# Side-chain choices in an antibody against a bacterial N-acetyltransferase

The target was a bacterial N-acetyltransferase, possibly a single domain of the full protein: MRMRKPPPLTSDSMSNPSSGHPVVLNEDKRRFEANVDGSLAVAEFIKTKDKLILTHTEVPPALSGKGIASLLAKTALQYARSSGLRVMPLCPFMAGYMARHPEWESLLVPGINVA

The starting design was an antibody Fv, made of heavy-chain and light-chain variable domains: VH: EVQLVESGGGLVQPGGSLRLSCAASGFTADVTIDNWVRQAPGKGLEWVGDIIAYEGEGTTHYAESVKGRFTISRDDSKNSLYLQMNSLKTEDTAVYYCARTGIYEDSGVLSPIKDAPWGQGTTVTVSS VL: DIVMTQTPLSLSVTPGQPASISCKSSQSLSNGDGPAQLNWVLQKPGQSPQRLIYEVSKRASGVPDRFSGSGSGTDFTLKISRVEAEDVGVYYCMQRFGLRTFGQGTKLEIK

The site on the target included a stretch of β-strands bearing R30, E44, I46, K51, I53, T55, H56 and M88. Target loops contributed T48, L90 and the segment from V109 to I112, while P92, F93 and R100 lay in helical structure. Numbering runs sequentially along each chain shown and follows no antibody scheme.

All structures and binding effects described here were predicted by a model, and none was measured. Each variant was made from the best design so far and compared with it.

## Heavy-chain CDR-H2 and the target strands

The first variant carried heavy-chain I52Q, replacing an isoleucine that rested against target T55. It ranked worse than the starting design. The complex could not be modelled with confidence, so the glutamine's contacts were unknown. A flexible, polar amide was probably a poor substitute for a branched hydrocarbon that could pack against the threonine's methyl group.

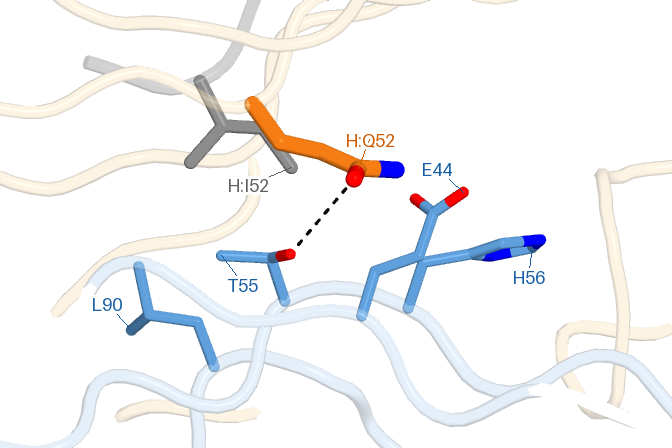
Heavy-chain I52Q, with the old side chain in gray, the new one in orange, and target E44, T55, H56 and L90 in blue. The close-ups each come from a single predicted structure, whose polar contacts are dashed; the text counts only contacts that most of the models share.

In the same loop, heavy-chain Y54 lay against target T48 and I53. With Y54R the design ranked far worse, and no reliable binding arrangement emerged. Arginine exchanged a broad ring for a mobile, charged chain, which may have covered these residues poorly and brought a like charge near target K51.

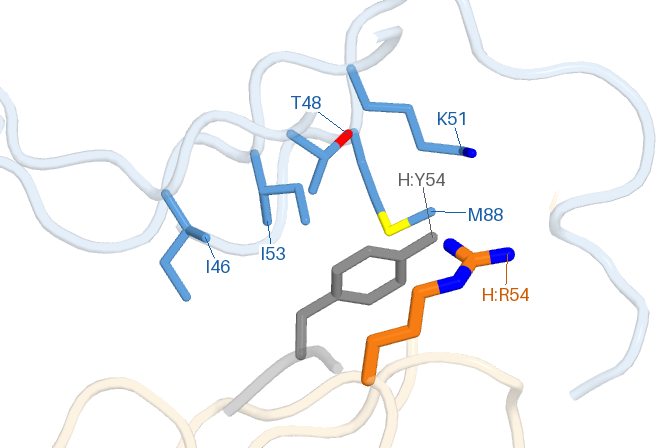
Heavy-chain Y54R beside target I46, T48, K51, I53 and M88.

## Light-chain and heavy-chain loops around the site

Light-chain D33F put an aromatic ring in CDR-L1, where the aspartate had only grazed target R100. The variant ranked about the same and was not kept. The phenylalanine settled against target A99 and A115, but covering these small side chains apparently offered no net advantage.

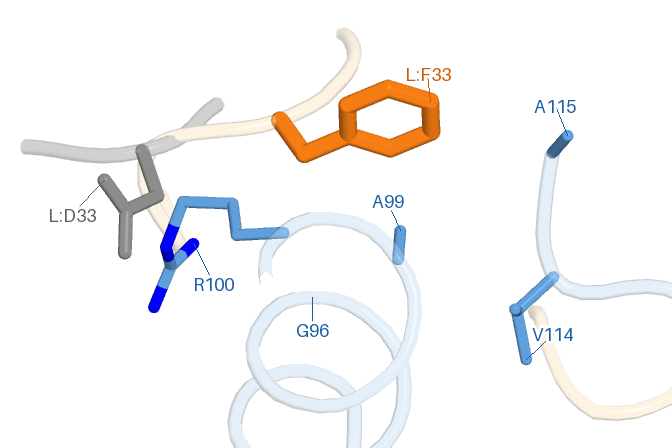
Light-chain D33F near target A99, R100 and A115, with the old binder laid onto the new pose.

Heavy-chain Y54E placed an acid where the tyrosine had covered target T48 and I53. This design ranked far worse, and its position on the target was uncertain. Since both charges had fared badly here, the likelier explanation was loss of the ring's packing, together with the cost of putting any charge against a largely nonpolar patch.

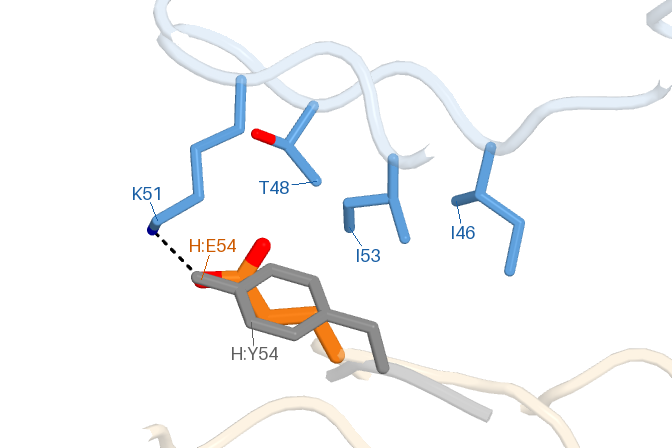
Heavy-chain Y54E with target I46, T48, K51 and I53.

In CDR-L3, light-chain G98S added a side chain at a position with no consistent target contact. The ranking hardly moved, and glycine stayed. The serine formed a hydrogen bond with target E58, while heavy-chain H61 lost its packing against target E44 and H56. Gain and loss may have cancelled, or the new bond may have been worth little in competition with water.

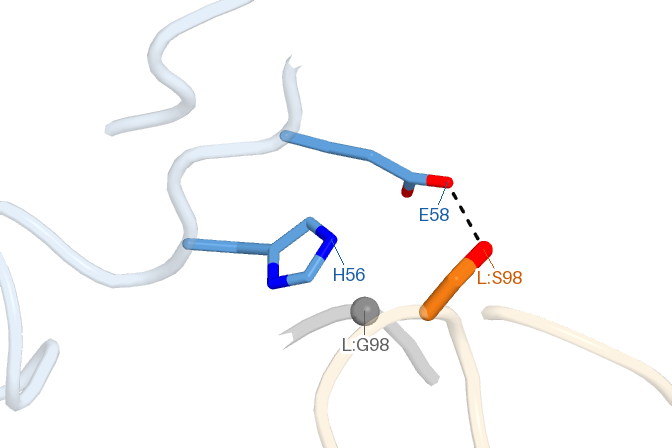
Light-chain G98S alongside target H56 and E58.

Heavy-chain T59, in CDR-H2, lightly brushed target R30, F45, I46 and T55. The substitution T59E ranked worse and gave no dependable model of the complex. Although target R30 offered a possible charge partner, a carboxylate probably suited neither the hydrocarbon of target I46 nor the nearby acid of target E44.

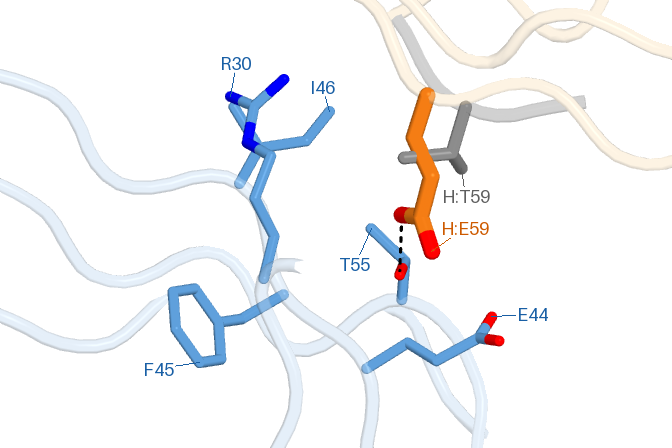
Heavy-chain T59E among target R30, E44, F45, I46 and T55.

Light-chain N31I replaced a CDR-L1 asparagine that leaned on target F93. It ranked level with the starting design and was set aside. The isoleucine still met that ring, and its backbone made a hydrogen bond to target R100. The contact seemed to tolerate either a polar or a nonpolar side chain of this size.

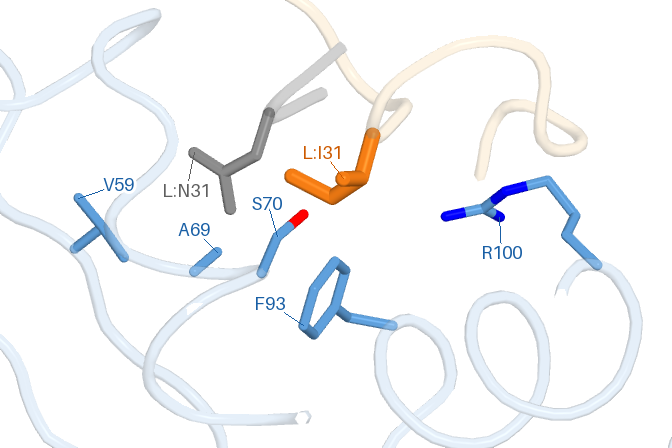
Light-chain N31I with target V59, A69, S70, F93 and R100.

In CDR-H3, heavy-chain I103N made a polar residue of an isoleucine that touched target M88 and L90. The ranking was essentially unchanged, so the starting design remained the best so far. The asparagine had no lasting contact with the target, and heavy-chain H61 no longer packed against target E44. The contacts did not explain why these losses were tolerated.

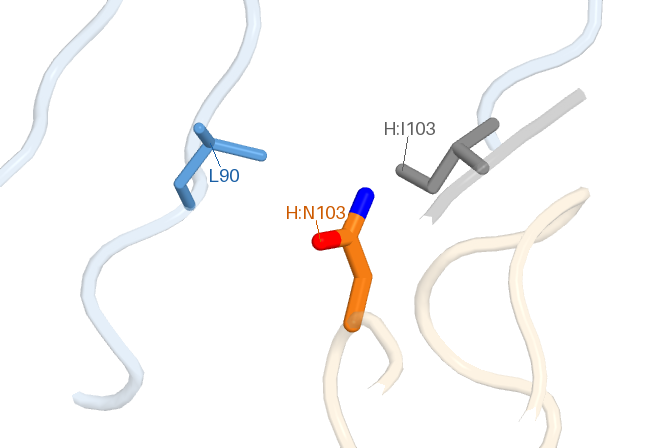
Heavy-chain I103N near target L90, with the old binder superimposed on the new pose.

## The heavy chain opposite target R30

Heavy-chain E57, in CDR-H2, formed a salt bridge with target R30, and E57M replaced it with an uncharged side chain. The variant ranked far better and became the best design so far.

The methionine lay against target I46, and the antibody shifted on the target. Heavy-chain T59 now packed against target T55, heavy-chain L110 formed a backbone-to-backbone hydrogen bond with target P110, and light-chain F97 reached target F93. Heavy-chain V31 lost its contact with target L90. A salt bridge often yields little once both charges have given up water, so covering the isoleucine may have been the better trade. The contacts gained in the shift probably contributed too.

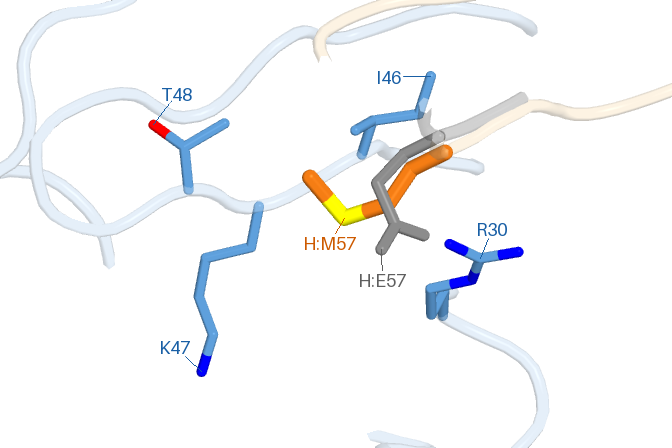
Heavy-chain E57M beside target R30, I46, K47 and T48.

## CDR-H3 and CDR-L1

Heavy-chain L110 sat among target M88, V109 and I112, with its backbone bonded to that of target P110. Enlarging it through L110F gave a design that ranked better, and the substitution was carried forward with heavy-chain E57M. The phenylalanine kept those contacts and also reached target K51, as did heavy-chain Y54. The larger ring probably covered this hydrophobic patch more fully, with the lysine's methylene groups offering extra surface.

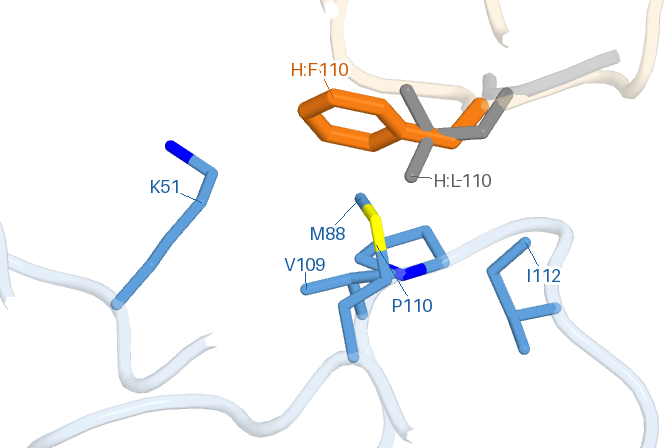
Heavy-chain L110F among target K51, M88, V109, P110 and I112.

Light-chain Q37Y changed a CDR-L1 glutamine that rested on target P92. The result ranked about even with the best design so far, and glutamine was retained. Tyrosine touched the same proline, heavy-chain T59 gained contact with target I46, and light-chain F97 lost contact with target F93. Light-chain N31 exchanged its hydrogen bonds to target R100 and the F93 backbone for a bond to the target P92 backbone. These rearrangements seemed to balance out.

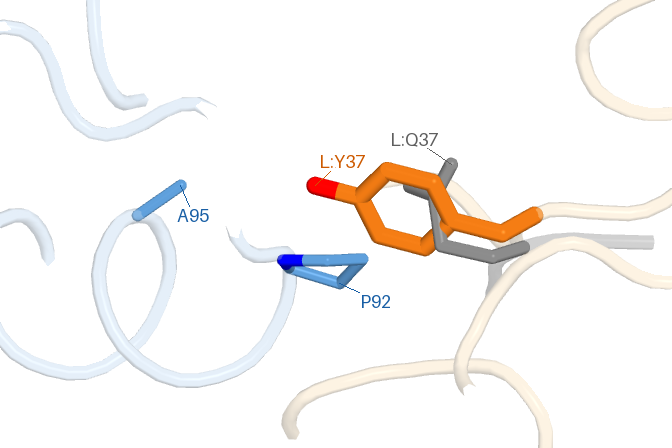
Light-chain Q37Y next to target P92 and A95.

Heavy-chain F110Y added a hydroxyl to the ring that contacted target K51, M88, V109 and I112. It ranked far worse, and phenylalanine stayed. The tyrosine kept the backbone bond and gained a hydrogen bond to target K51, but no longer packed against target I112.

Elsewhere, heavy-chain Y54 lost its packing with target K51, heavy-chain T59 lost its packing with target T55, and light-chain N31 lost its bond to the target F93 backbone, although heavy-chain I103 gained contact with target L90. Accommodating the hydroxyl may have displaced the ring and unsettled the wider interface, at a cost the new hydrogen bond did not repay.

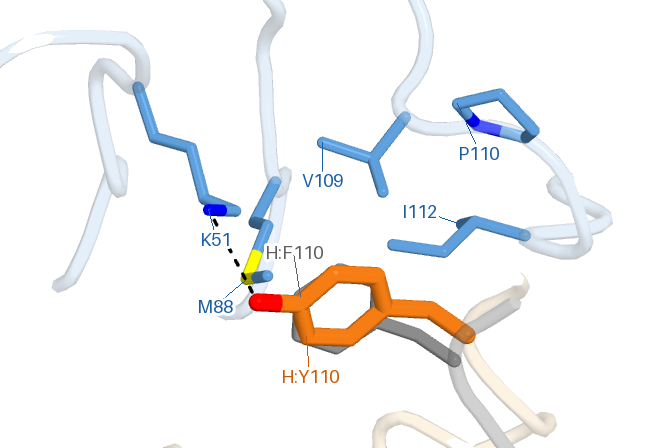
Heavy-chain F110Y with target K51, M88, V109, P110 and I112.

## CDR-H2 over target I46 and T55

Heavy-chain T59V exchanged a hydroxyl for a methyl group in the threonine that lay against target T55. This variant ranked better and took over as the best design so far. The valine contacted both I46 and T55 of the target. Because threonine and valine have nearly the same shape, the benefit most likely came from presenting a wholly nonpolar surface to the strands.

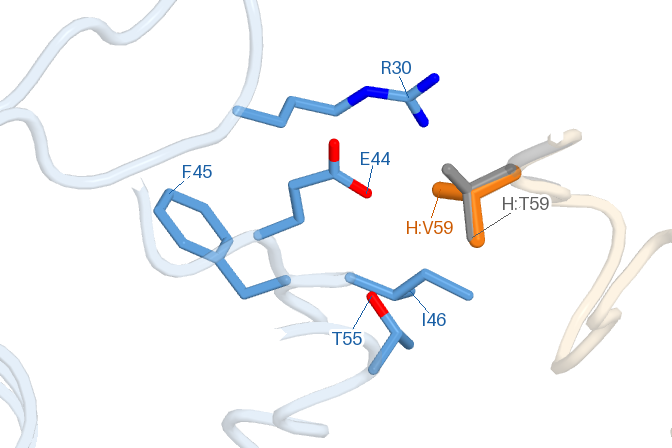
Heavy-chain T59V facing target R30, E44, F45, I46 and T55.

Heavy-chain I52V trimmed one carbon from the isoleucine that also touched target T55. The design ranked worse, so isoleucine was kept. The valine still reached the threonine, but heavy-chain V59 no longer did. Together with the glutamine variant, this suggested that the position needed enough bulk as well as nonpolar character, perhaps to support its neighbor's packing.

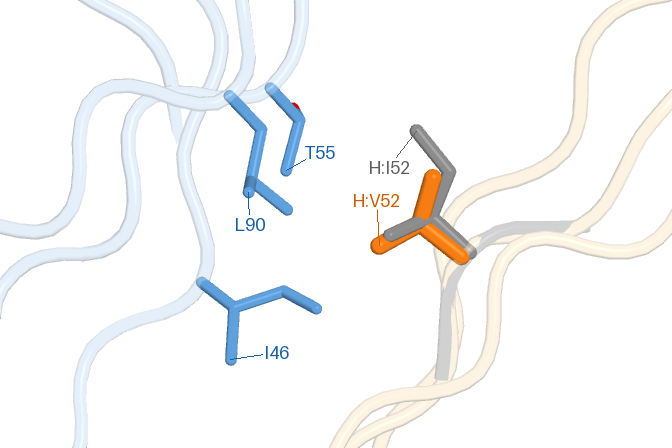
Heavy-chain I52V near target I46, T55 and L90.

Heavy-chain V59S put a small polar residue where valine had spanned target I46 and T55. It ranked worse and was dropped. The serine made only glancing contact with either residue, consistent with a position that favored a larger, nonpolar side chain.

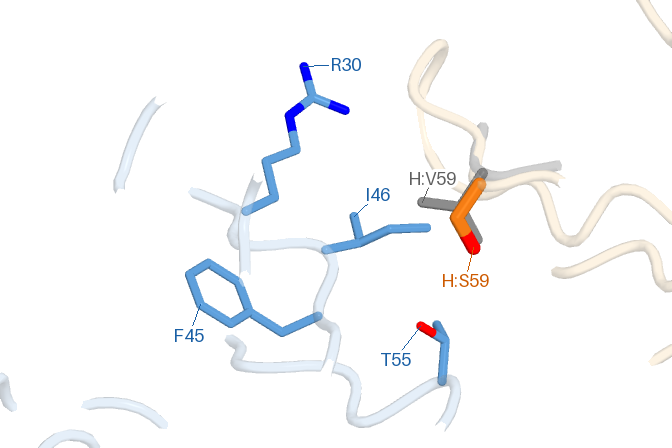
Heavy-chain V59S with target R30, F45, I46 and T55.

Heavy-chain V59I instead added a carbon to the side chain over target I46 and T55. The two designs ranked about alike, and valine remained. Isoleucine kept those contacts and extended to target E44 and F45. Heavy-chain H61 also gained packing against target E44, while heavy-chain M57 lost its contact with target T48. Valine had apparently already covered the useful surface.

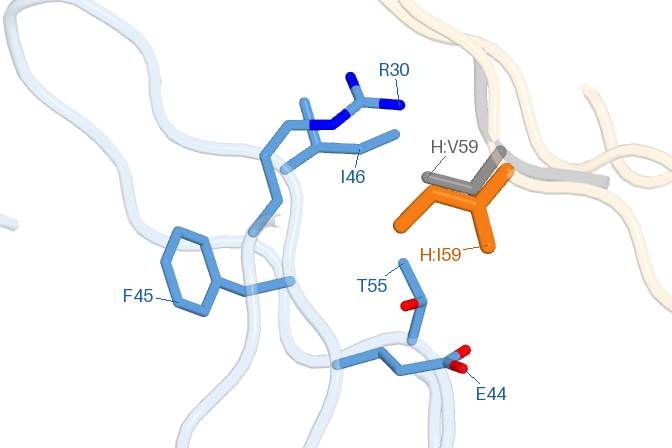
Heavy-chain V59I among target R30, E44, F45, I46 and T55.

Heavy-chain M57I introduced a branched side chain where methionine lay along target I46 and T48. There was no appreciable change in rank, and methionine was kept. The isoleucine packed against target R30 and I46. Both hydrophobic residues thus covered target I46, which seemed to matter more than their exact shape.

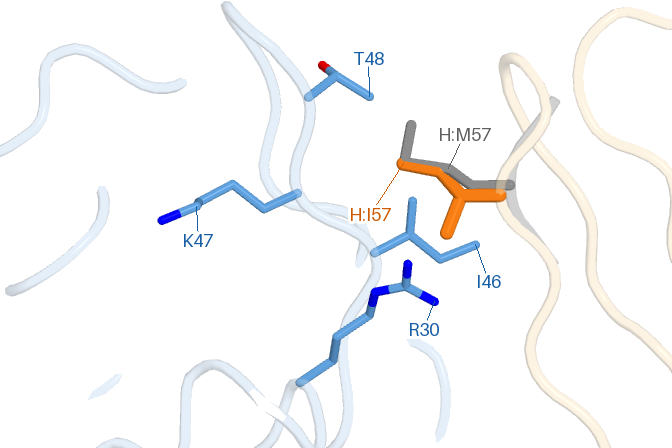
Heavy-chain M57I beside target R30, I46, K47 and T48.

## The whole interface

The best design overall had this sequence: VH: EVQLVESGGGLVQPGGSLRLSCAASGFTADVTIDNWVRQAPGKGLEWVGDIIAYEGMGVTHYAESVKGRFTISRDDSKNSLYLQMNSLKTEDTAVYYCARTGIYEDSGVFSPIKDAPWGQGTTVTVSS VL: DIVMTQTPLSLSVTPGQPASISCKSSQSLSNGDGPAQLNWVLQKPGQSPQRLIYEVSKRASGVPDRFSGSGSGTDFTLKISRVEAEDVGVYYCMQRFGLRTFGQGTKLEIK

It carried heavy-chain E57M, T59V and L110F, with the light chain unchanged. It ranked far better than the starting design, and its interface was predicted with confidence.

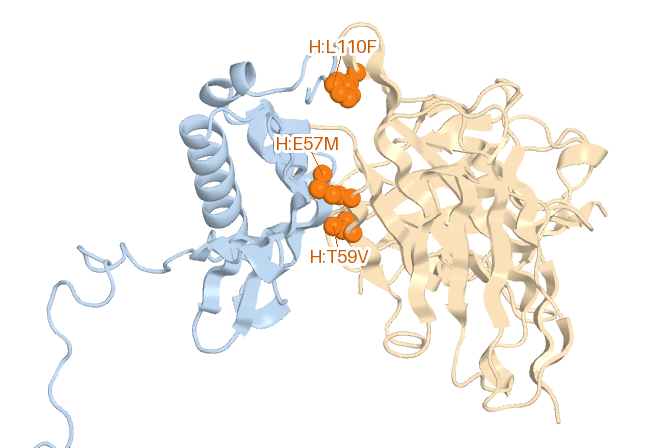
The final complex, with the target in pale blue, the antibody in pale orange, and the side chains that differ from the start as orange spheres.

The predictions favored a binder that covered the target's strands with uncharged, mostly nonpolar CDR-H2 side chains. In the heavy chain, that meant isoleucine at 52 against target T55, tyrosine at 54 over target T48, K51 and I53, methionine or isoleucine at 57 against target I46, and valine or isoleucine at 59 across target I46 and T55. In CDR-H3 they favored phenylalanine at heavy-chain 110, with its ring among target K51, M88, V109 and I112 and its backbone bonded to target P110.

Heavy-chain 103 and light-chain 31, 33, 37 and 98 appeared more tolerant, although each was tested with only one substitution. The heavy-chain choices to avoid, according to the predictions, were a smaller or polar residue at 52, either charge at 54, glutamate at 57, a polar or acidic residue at 59, and a ring hydroxyl at 110. At this site, well-fitted nonpolar packing generally did more for predicted binding than an added salt bridge or side-chain hydrogen bond.